# Side-chain changes in a minibinder against the Thioalkalivibrio S23 ribosomal protein

The starting design is a 76-residue minibinder that rests its third and fourth helices against a largely helical surface of the S23 ribosomal protein from Thioalkalivibrio. All structures here are predicted, and every verdict on binding comes from computed assessment of their interfaces, not from measurement.

Target sequence: MSGARFEDLEVWRRTRTLTASVYALTRDGALFSDQVLCRQMRRSAVSVMSNISEGYERGGNRELINFLSMAKGSAGELRSQIYIAQDAGLLDTQRAGHLRNECVEISRMLAGFIRYLQSGRYKGHKFRIQQSHL

Starting binder sequence: QKLSPKLQKILEKFKGEFGSKEQFEGFAEFYRLAEKAGYKFSSEEEVEYYMELFKKDMNDPEDLLDALKAIVKPSQ

The predicted pose of the binder on its target:
Amino acid sequence: MSGARFEDLEVWRRTRTLTASVYALTRDGALFSDQVLCRQMRRSAVSVMSNISEGYERGGNRELINFLSMAKGSAGELRSQIYIAQDAGLLDTQRAGHLRNECVEISRMLAGFIRYLQSGRYKGHKFRIQQSHL
Amino acid sequence: QKLSPKLQKILEKFKGEFGSKEQFEGFAEFYRLAEKAGYKFSSEEEVEYYMELFKKDMNDPEDLLDALKAIVKPSQ
Repeated sequence: MSGARFEDLEVWRRTRTLTASVYALTRDGALFSDQVLCRQMRRSAVSVMSNISEGYERGGNRELINFLSMAKGSAGELRSQIYIAQDAGLLDTQRAGHLRNECVEISRMLAGFIRYLQSGRYKGHKFRIQQSHL
Repeated sequence: QKLSPKLQKILEKFKGEFGSKEQFEGFAEFYRLAEKAGYKFSSEEEVEYYMELFKKDMNDPEDLLDALKAIVKPSQ
């Protein structure tokens, strides 16, 4: 079974987990009391995940770079919103720090992926960095 | 950071392909970082692929690691 689907991308899997965490955090508890912020956080998290998926499905390296750049932007938005939640007393320091670190890690992964696609070696090919599962 | 013996053997085979000791050491650093992050490598073909990429396009070991992490699940 080849790794030719966006579900096989590690960065996508990480954004899936992050999005689930955002939904869990915003479904109840202190953060639920600010529905405007909850909707913004959910939108940002979904946008990271959705942009990766859409860029991959469009099939071209230039388009994938553009969508990964938008995903990186949405990860920055979410990181900023986590500061807002913490400063508003709606999210504890430990969880806020963990979520921000995950946003930073996803952002670094997206930047590396973008640079790999920009390298020019793989024009006309899908990226060839593969899992070392054999 | 110490590379696995098998990977160290493979890297030594390609040492002559680099234009400088510094360039080879940067490539070896990518592998040290990747093994620390839980990636395992055992194929000369795979090392040759990353060598080509590192030499020509992605000559910063941390940038290459970030790309690897974005695409490939760690082995552990």

The binder's third helix lies over target Tyr116 and Arg121. Its fourth crosses target Met109, Gly112 and Phe113, with salt bridges to the target's Glu105, Arg108 and Arg115. Each candidate swaps binder residues in the incumbent, the best design so far, and is compared with it.

1. Tyr49→Gln alters a hydrogen-bonding partner of target Tyr116, Lys69→Tyr removes a salt bridge to target Glu105, and Val72→Lys changes a peripheral loop residue. The candidate scores far below the incumbent. No reliable pose emerges; losing both polar anchors may be responsible.

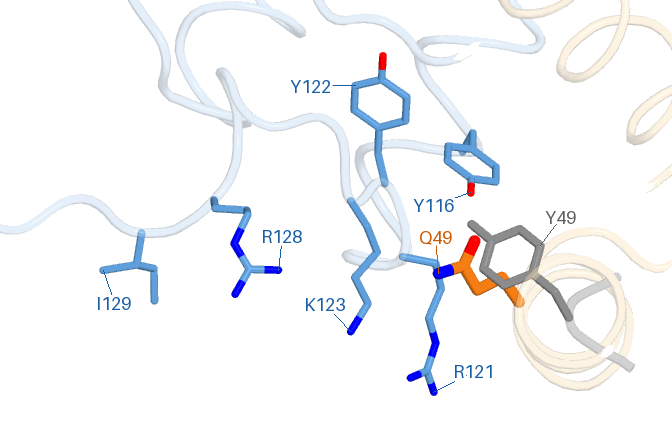
Tyr49→Gln near target Tyr116 and Arg121, with the old side chain gray, the new one orange and target residues blue. Dashes in these pictures mark polar contacts in a single prediction; the text counts only contacts that most of the models share.

2. Lys40→Arg and Phe54→Ser change residues with no consistent target contact. Predicted binding is weaker. Neither replacement engages the target, and binder Asp57 stops packing against target Arg121. Phe54 may support the binder's own fold, but the contacts offer no clear explanation.

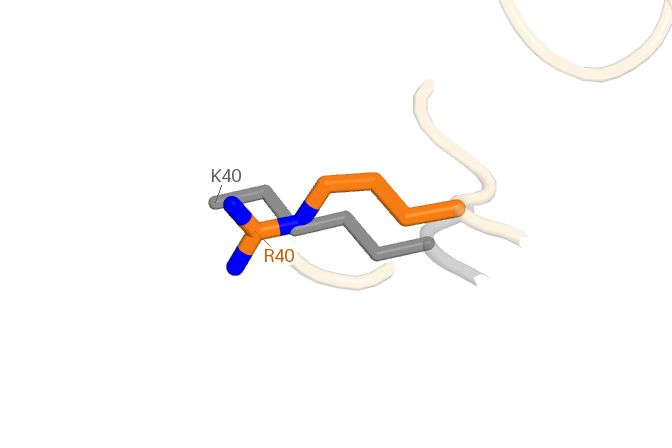
Lys40→Arg, with no target residue close enough to be drawn.

3. Ala70→Phe enlarges a residue tucked against target Val11, Met109 and Phe113. Ile71→Phe alters its neighbor, which touches target Phe113 and Tyr116, and Val72→Ile accompanies them. The swaps are predicted to be severely damaging. The binder finds no convincing placement, plausibly because the rings crowd a close-fitting surface.

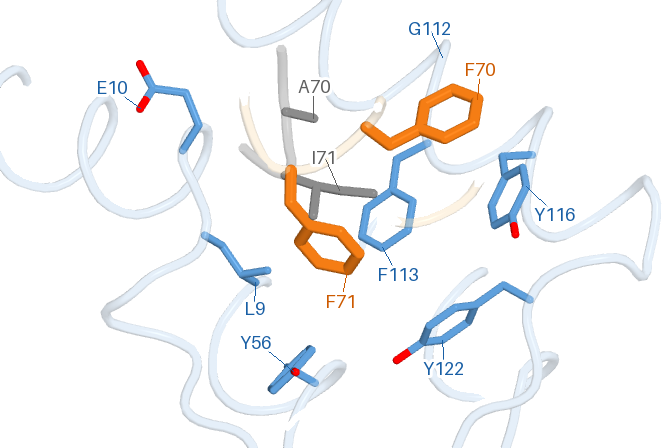
Ile71→Phe and Ala70→Phe beside target Leu9, Phe113 and Tyr116.

4. Tyr50→Ala trims a side chain resting on target Ile129, Leu53→Asp charges one lying on target Tyr116 and Arg121, and Asp66→Ala removes a salt bridge to target Arg108. This is expected to reduce affinity. Both alanines make little contact, Asp53 keeps only Tyr116, and the binder's Tyr49 hydrogen bond and Asp57 salt bridge disappear. Lost packing probably contributes.

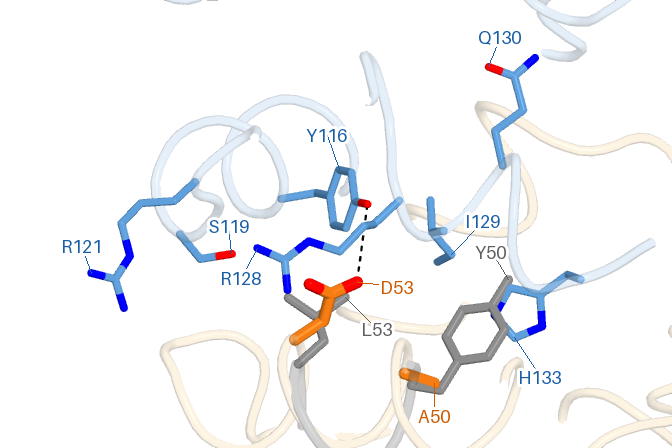
Leu53→Asp and Tyr50→Ala near target Tyr116, Arg121 and Ile129.

5. Tyr50→Phe removes the hydroxyl from the ring on target Ile129, while Asp66→Tyr replaces the partner of target Arg108. The candidate is predicted to bind better and becomes the incumbent. Phe50 now touches target Leu134. Tyr66 hydrogen-bonds to target Glu105 and packs against it, Arg108 and Met109, suggesting that broad coverage can outweigh a salt bridge.

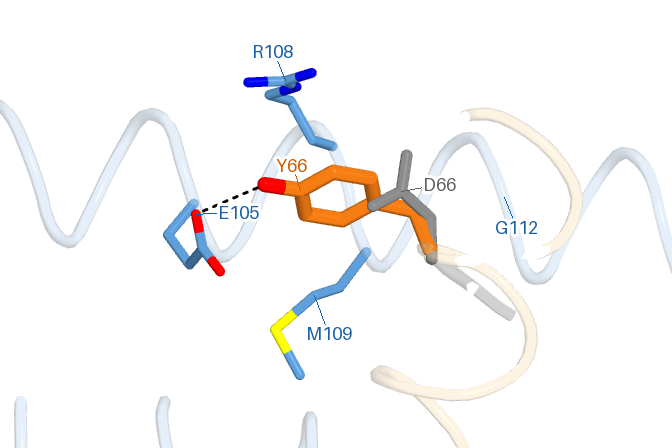
Asp66→Tyr among target Glu105, Arg108, Met109 and Gly112.

6. Glu62→Gln, Asp63→Lys and Lys69→Gly change residues paired with target Arg108, Arg115 and Glu105, respectively. Predicted binding is much weaker, with no dependable pose. The likely cause is lost charge complementarity, including a lysine placed opposite an arginine; glycine may also loosen the helix.

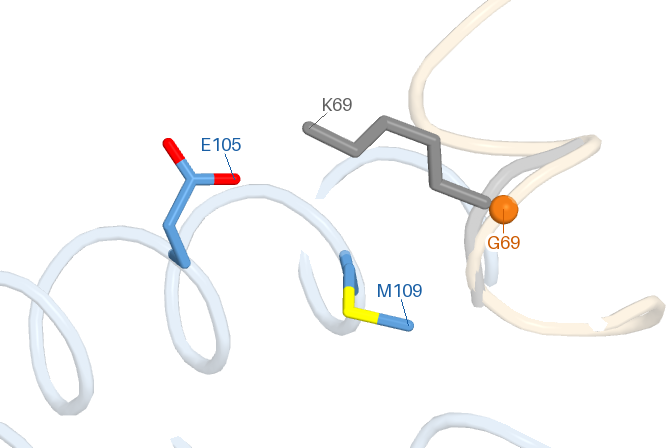
Lys69→Gly opposite target Glu105 and Met109.

7. Met58→Tyr changes a residue on target Arg115 and Tyr116, and Glu62→Gln neutralizes the partner of target Arg108. Ala70→His alters a residue whose backbone hydrogen-bonds to that of target Glu10 and Val11. The candidate falls far below the incumbent and has no settled pose. Such close backbone pairing may leave little room for histidine.

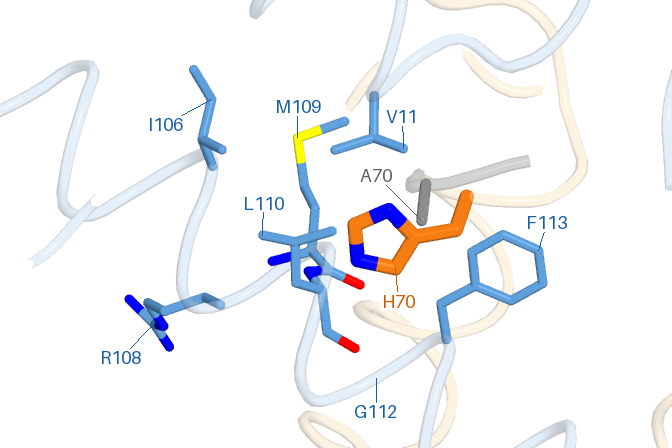
Ala70→His, overlaid on the earlier design's pose, near target Val11, Met109 and Phe113.

8. Glu46→Asn changes a contact with target His133 and Leu134, Ala67→Tyr enlarges a residue over target Gly112 and Tyr116, and Lys73→Leu alters one touching target Glu10. A large drop in affinity is expected. Tyr67 additionally reaches target Phe113 and Ile129, but binder Tyr49 and Ile71 lose their hold on Tyr116, and binder Ala70 leaves Phe113. The rigid ring may wedge its neighbors away.

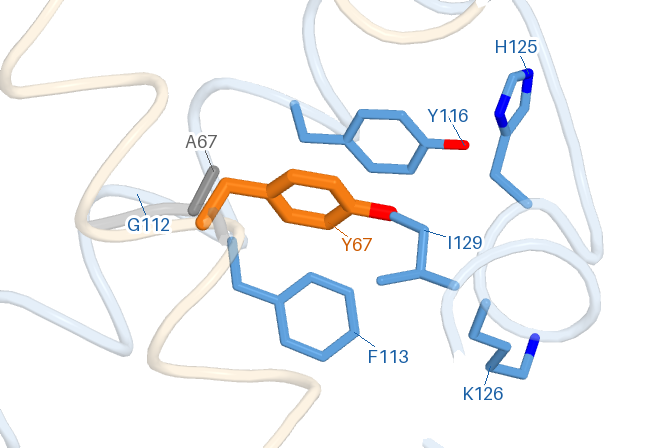
Ala67→Tyr near target Gly112, Phe113, Tyr116 and Ile129.

9. Phe50→Ala shortens the residue on target Leu134, Ala67→Asp puts a charge over target Gly112, and Ala70→Trp adds bulk against target Val11 and Met109. The design is predicted to bind far worse. Its placement is unresolved, as might follow from burying an acid or crowding position 70.

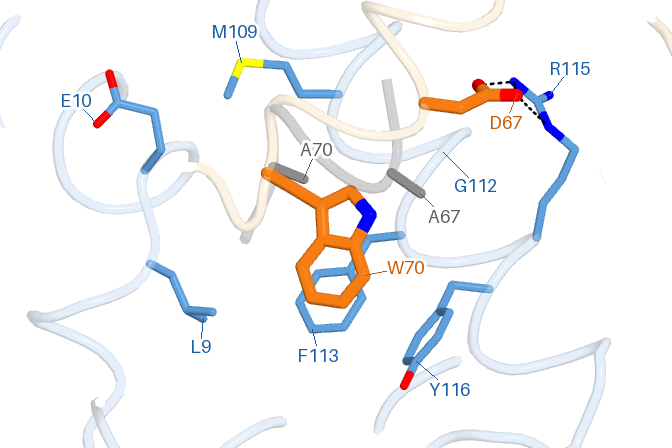
Ala70→Trp and Ala67→Asp near target Met109, Gly112, Phe113 and Tyr116.

10. Ser43→Lys changes a loop residue without regular target contact, Phe50→Tyr restores the hydroxyl near target Leu134, and Tyr66→Gly removes the ring on target Glu105, Arg108 and Met109. The candidate scores below the incumbent. Tyr50 hydrogen-bonds to target Ser132, but Gly66 only grazes the surface, consistent with the ring at 66 being useful.

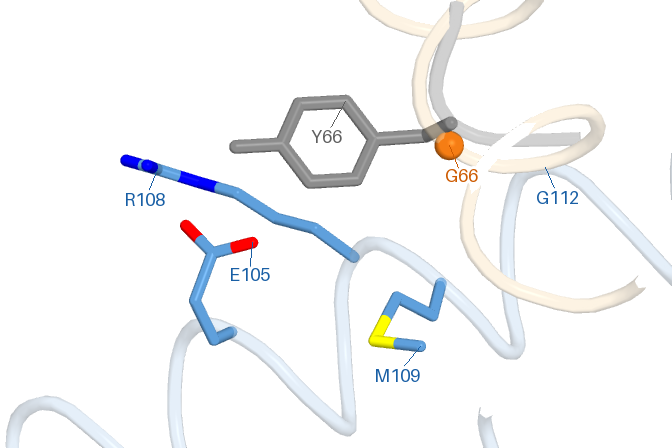
Tyr66→Gly opposite target Glu105, Arg108 and Met109.

11. Tyr49→Trp replaces the residue hydrogen-bonded to target Tyr116, and Ala67→Lys puts a positive charge over target Gly112 and Tyr116. Together they are predicted to be highly damaging. No trustworthy pose results; the missing hydroxyl or a buried charge could be responsible.

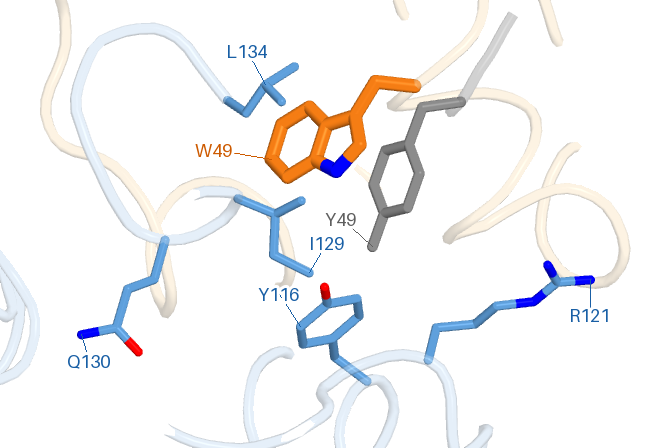
Tyr49→Trp, overlaid on the earlier design's pose, near target Tyr116 and Arg121.

12. Lys40→Arg changes a loop residue without lasting contact, Asp63→Glu lengthens the partner of target Arg115, and Ala67→Met extends the residue over target Gly112 and Tyr116. Predicted binding is stronger, and the candidate becomes the incumbent. Arg40 brushes target His133, Glu63 keeps the salt bridge and adds packing, and binder Asp57 gains a backbone hydrogen bond to Arg115. Met67 retains alanine's partners; being flexible and uncharged, it may fit where tyrosine, aspartate and lysine apparently do not.

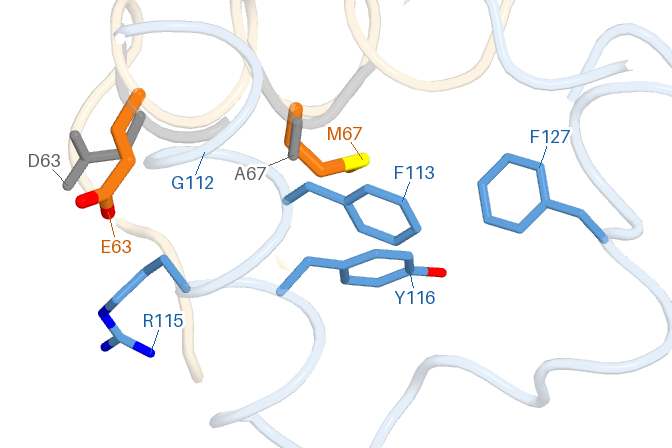
Ala67→Met and Asp63→Glu near target Gly112, Arg115 and Tyr116.

13. Phe41→Arg changes a residue skimming target His133 and Leu134, Glu45→Ile one without stable contact, and Leu53→Ile one on target Tyr116 and Arg121. The combination is expected to reduce affinity. All three positions keep essentially the same contacts, leaving the decline unexplained.

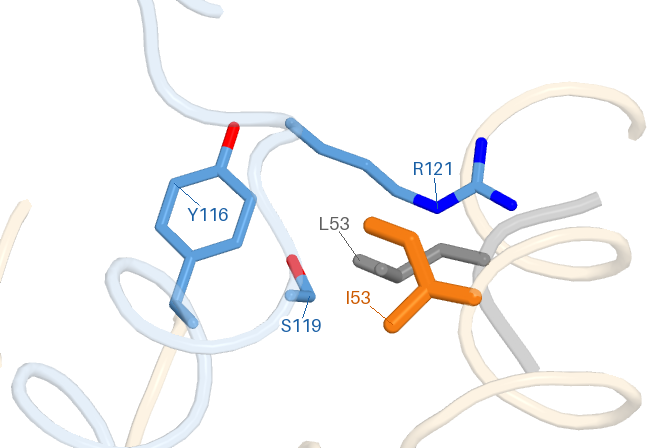
Leu53→Ile beside target Tyr116, Ser119 and Arg121.

14. Glu52→Met alters a marginal neighbor of target Arg121, Leu53→Gln makes the residue on target Tyr116 and Arg121 polar, and Ile71→Leu reshapes one touching target Leu9, Phe113, Tyr116 and Phe127. The candidate scores far below the incumbent. Gln53 trades its packing for a backbone hydrogen bond to Arg121, Leu71 loses Leu9, and binder Tyr49 and Asp57 lose hydrogen bonds. A disturbed third helix may account for this.

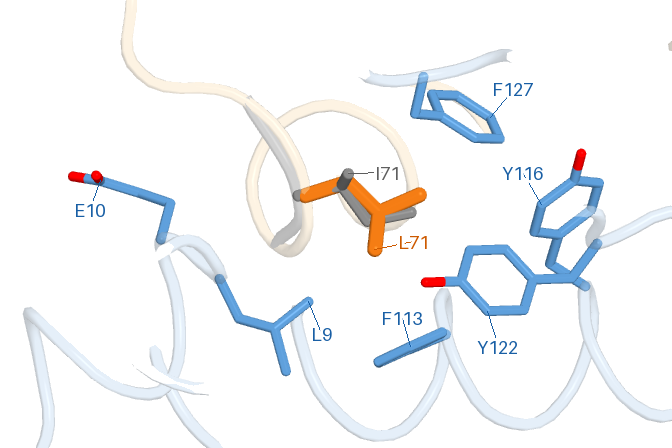
Ile71→Leu near target Leu9, Phe113, Tyr116 and Phe127.

15. Asp57→Tyr and Lys69→Asn remove salt bridges to target Arg121 and Glu105, while Ile71→Phe enlarges the residue against target Phe113 and Tyr116. Affinity is expected to fall sharply. The pose is uncertain, as in the earlier candidates that replace Lys69 or carry Phe71, so either swap could contribute.

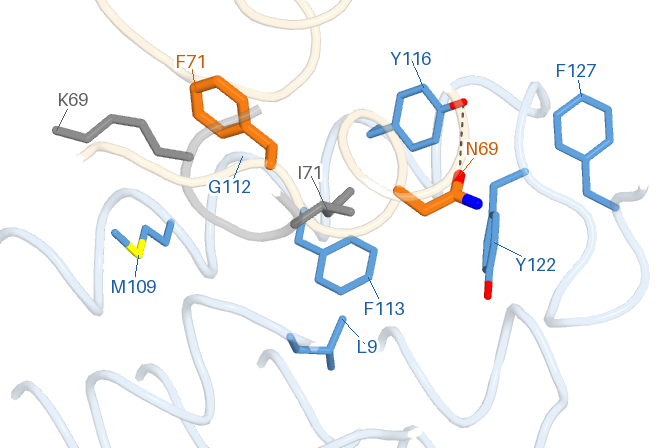
Ile71→Phe and Lys69→Asn near target Met109, Phe113 and Tyr116.

16. Ala28→Val changes a second-helix residue without regular target contact, Met58→Phe replaces the one on target Arg115 and Tyr116, and Ile71→Leu again reshapes the contact with target Phe113 and its neighbors. The set is predicted to be advantageous and is kept. Phe58 retains methionine's partners, perhaps offering them a flatter surface, while Leu71 holds Phe113 and Tyr116 but loses target Leu9 and Phe127. The contacts do not explain the gain, though Leu71 alone seems unlikely to account for candidate 14's decline.

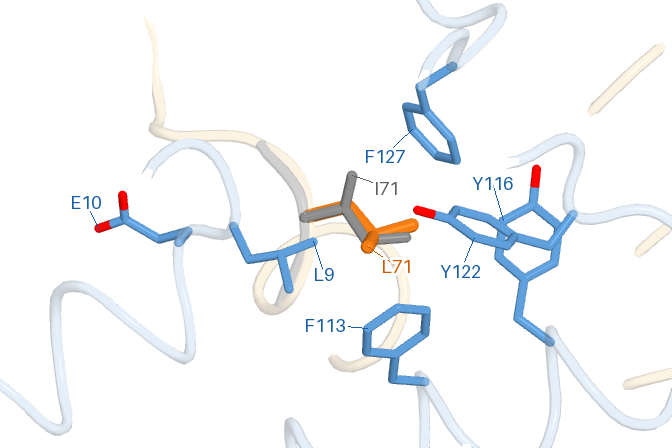
Ile71→Leu among target Leu9, Phe113, Tyr116 and Phe127.

Candidate 16 is the best design overall, carrying Ala28→Val, Lys40→Arg, Tyr50→Phe, Met58→Phe, Asp63→Glu, Asp66→Tyr, Ala67→Met and Ile71→Leu. Its interface is confidently modelled, and it is predicted to bind far better than the start.

Final binder sequence: QKLSPKLQKILEKFKGEFGSKEQFEGFVEFYRLAEKAGYRFSSEEEVEYFMELFKKDFNDPEELLYMLKALVKPSQ

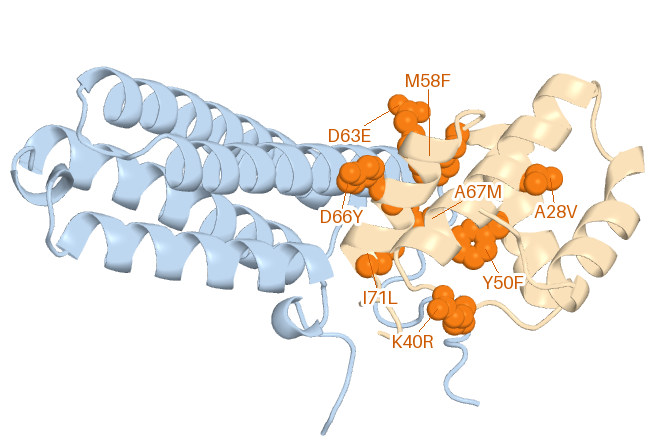
The final complex, with the target pale blue, the binder pale orange and side chains that differ from the start as orange spheres.

Because the swaps come in groups, individual preferences remain inferences. The predictions favor nonpolar cover around target Phe113 and Tyr116, supplied by binder Leu53, Phe58, Met67 and Leu71, with binder Tyr49 hydrogen-bonding to Tyr116. Around that core they favor an acid at binder position 63 for target Arg115, lysine at 69 for target Glu105, and tyrosine at 66 across target Glu105, Arg108 and Met109. Binder position 70 appears best kept as alanine, allowing backbone pairing with target Glu10 and Val11. The predictions disfavor rings at binder positions 70 and 71, charge or tyrosine at 67, polar residues at 53, and loss of the complementary charges at 63 and 69.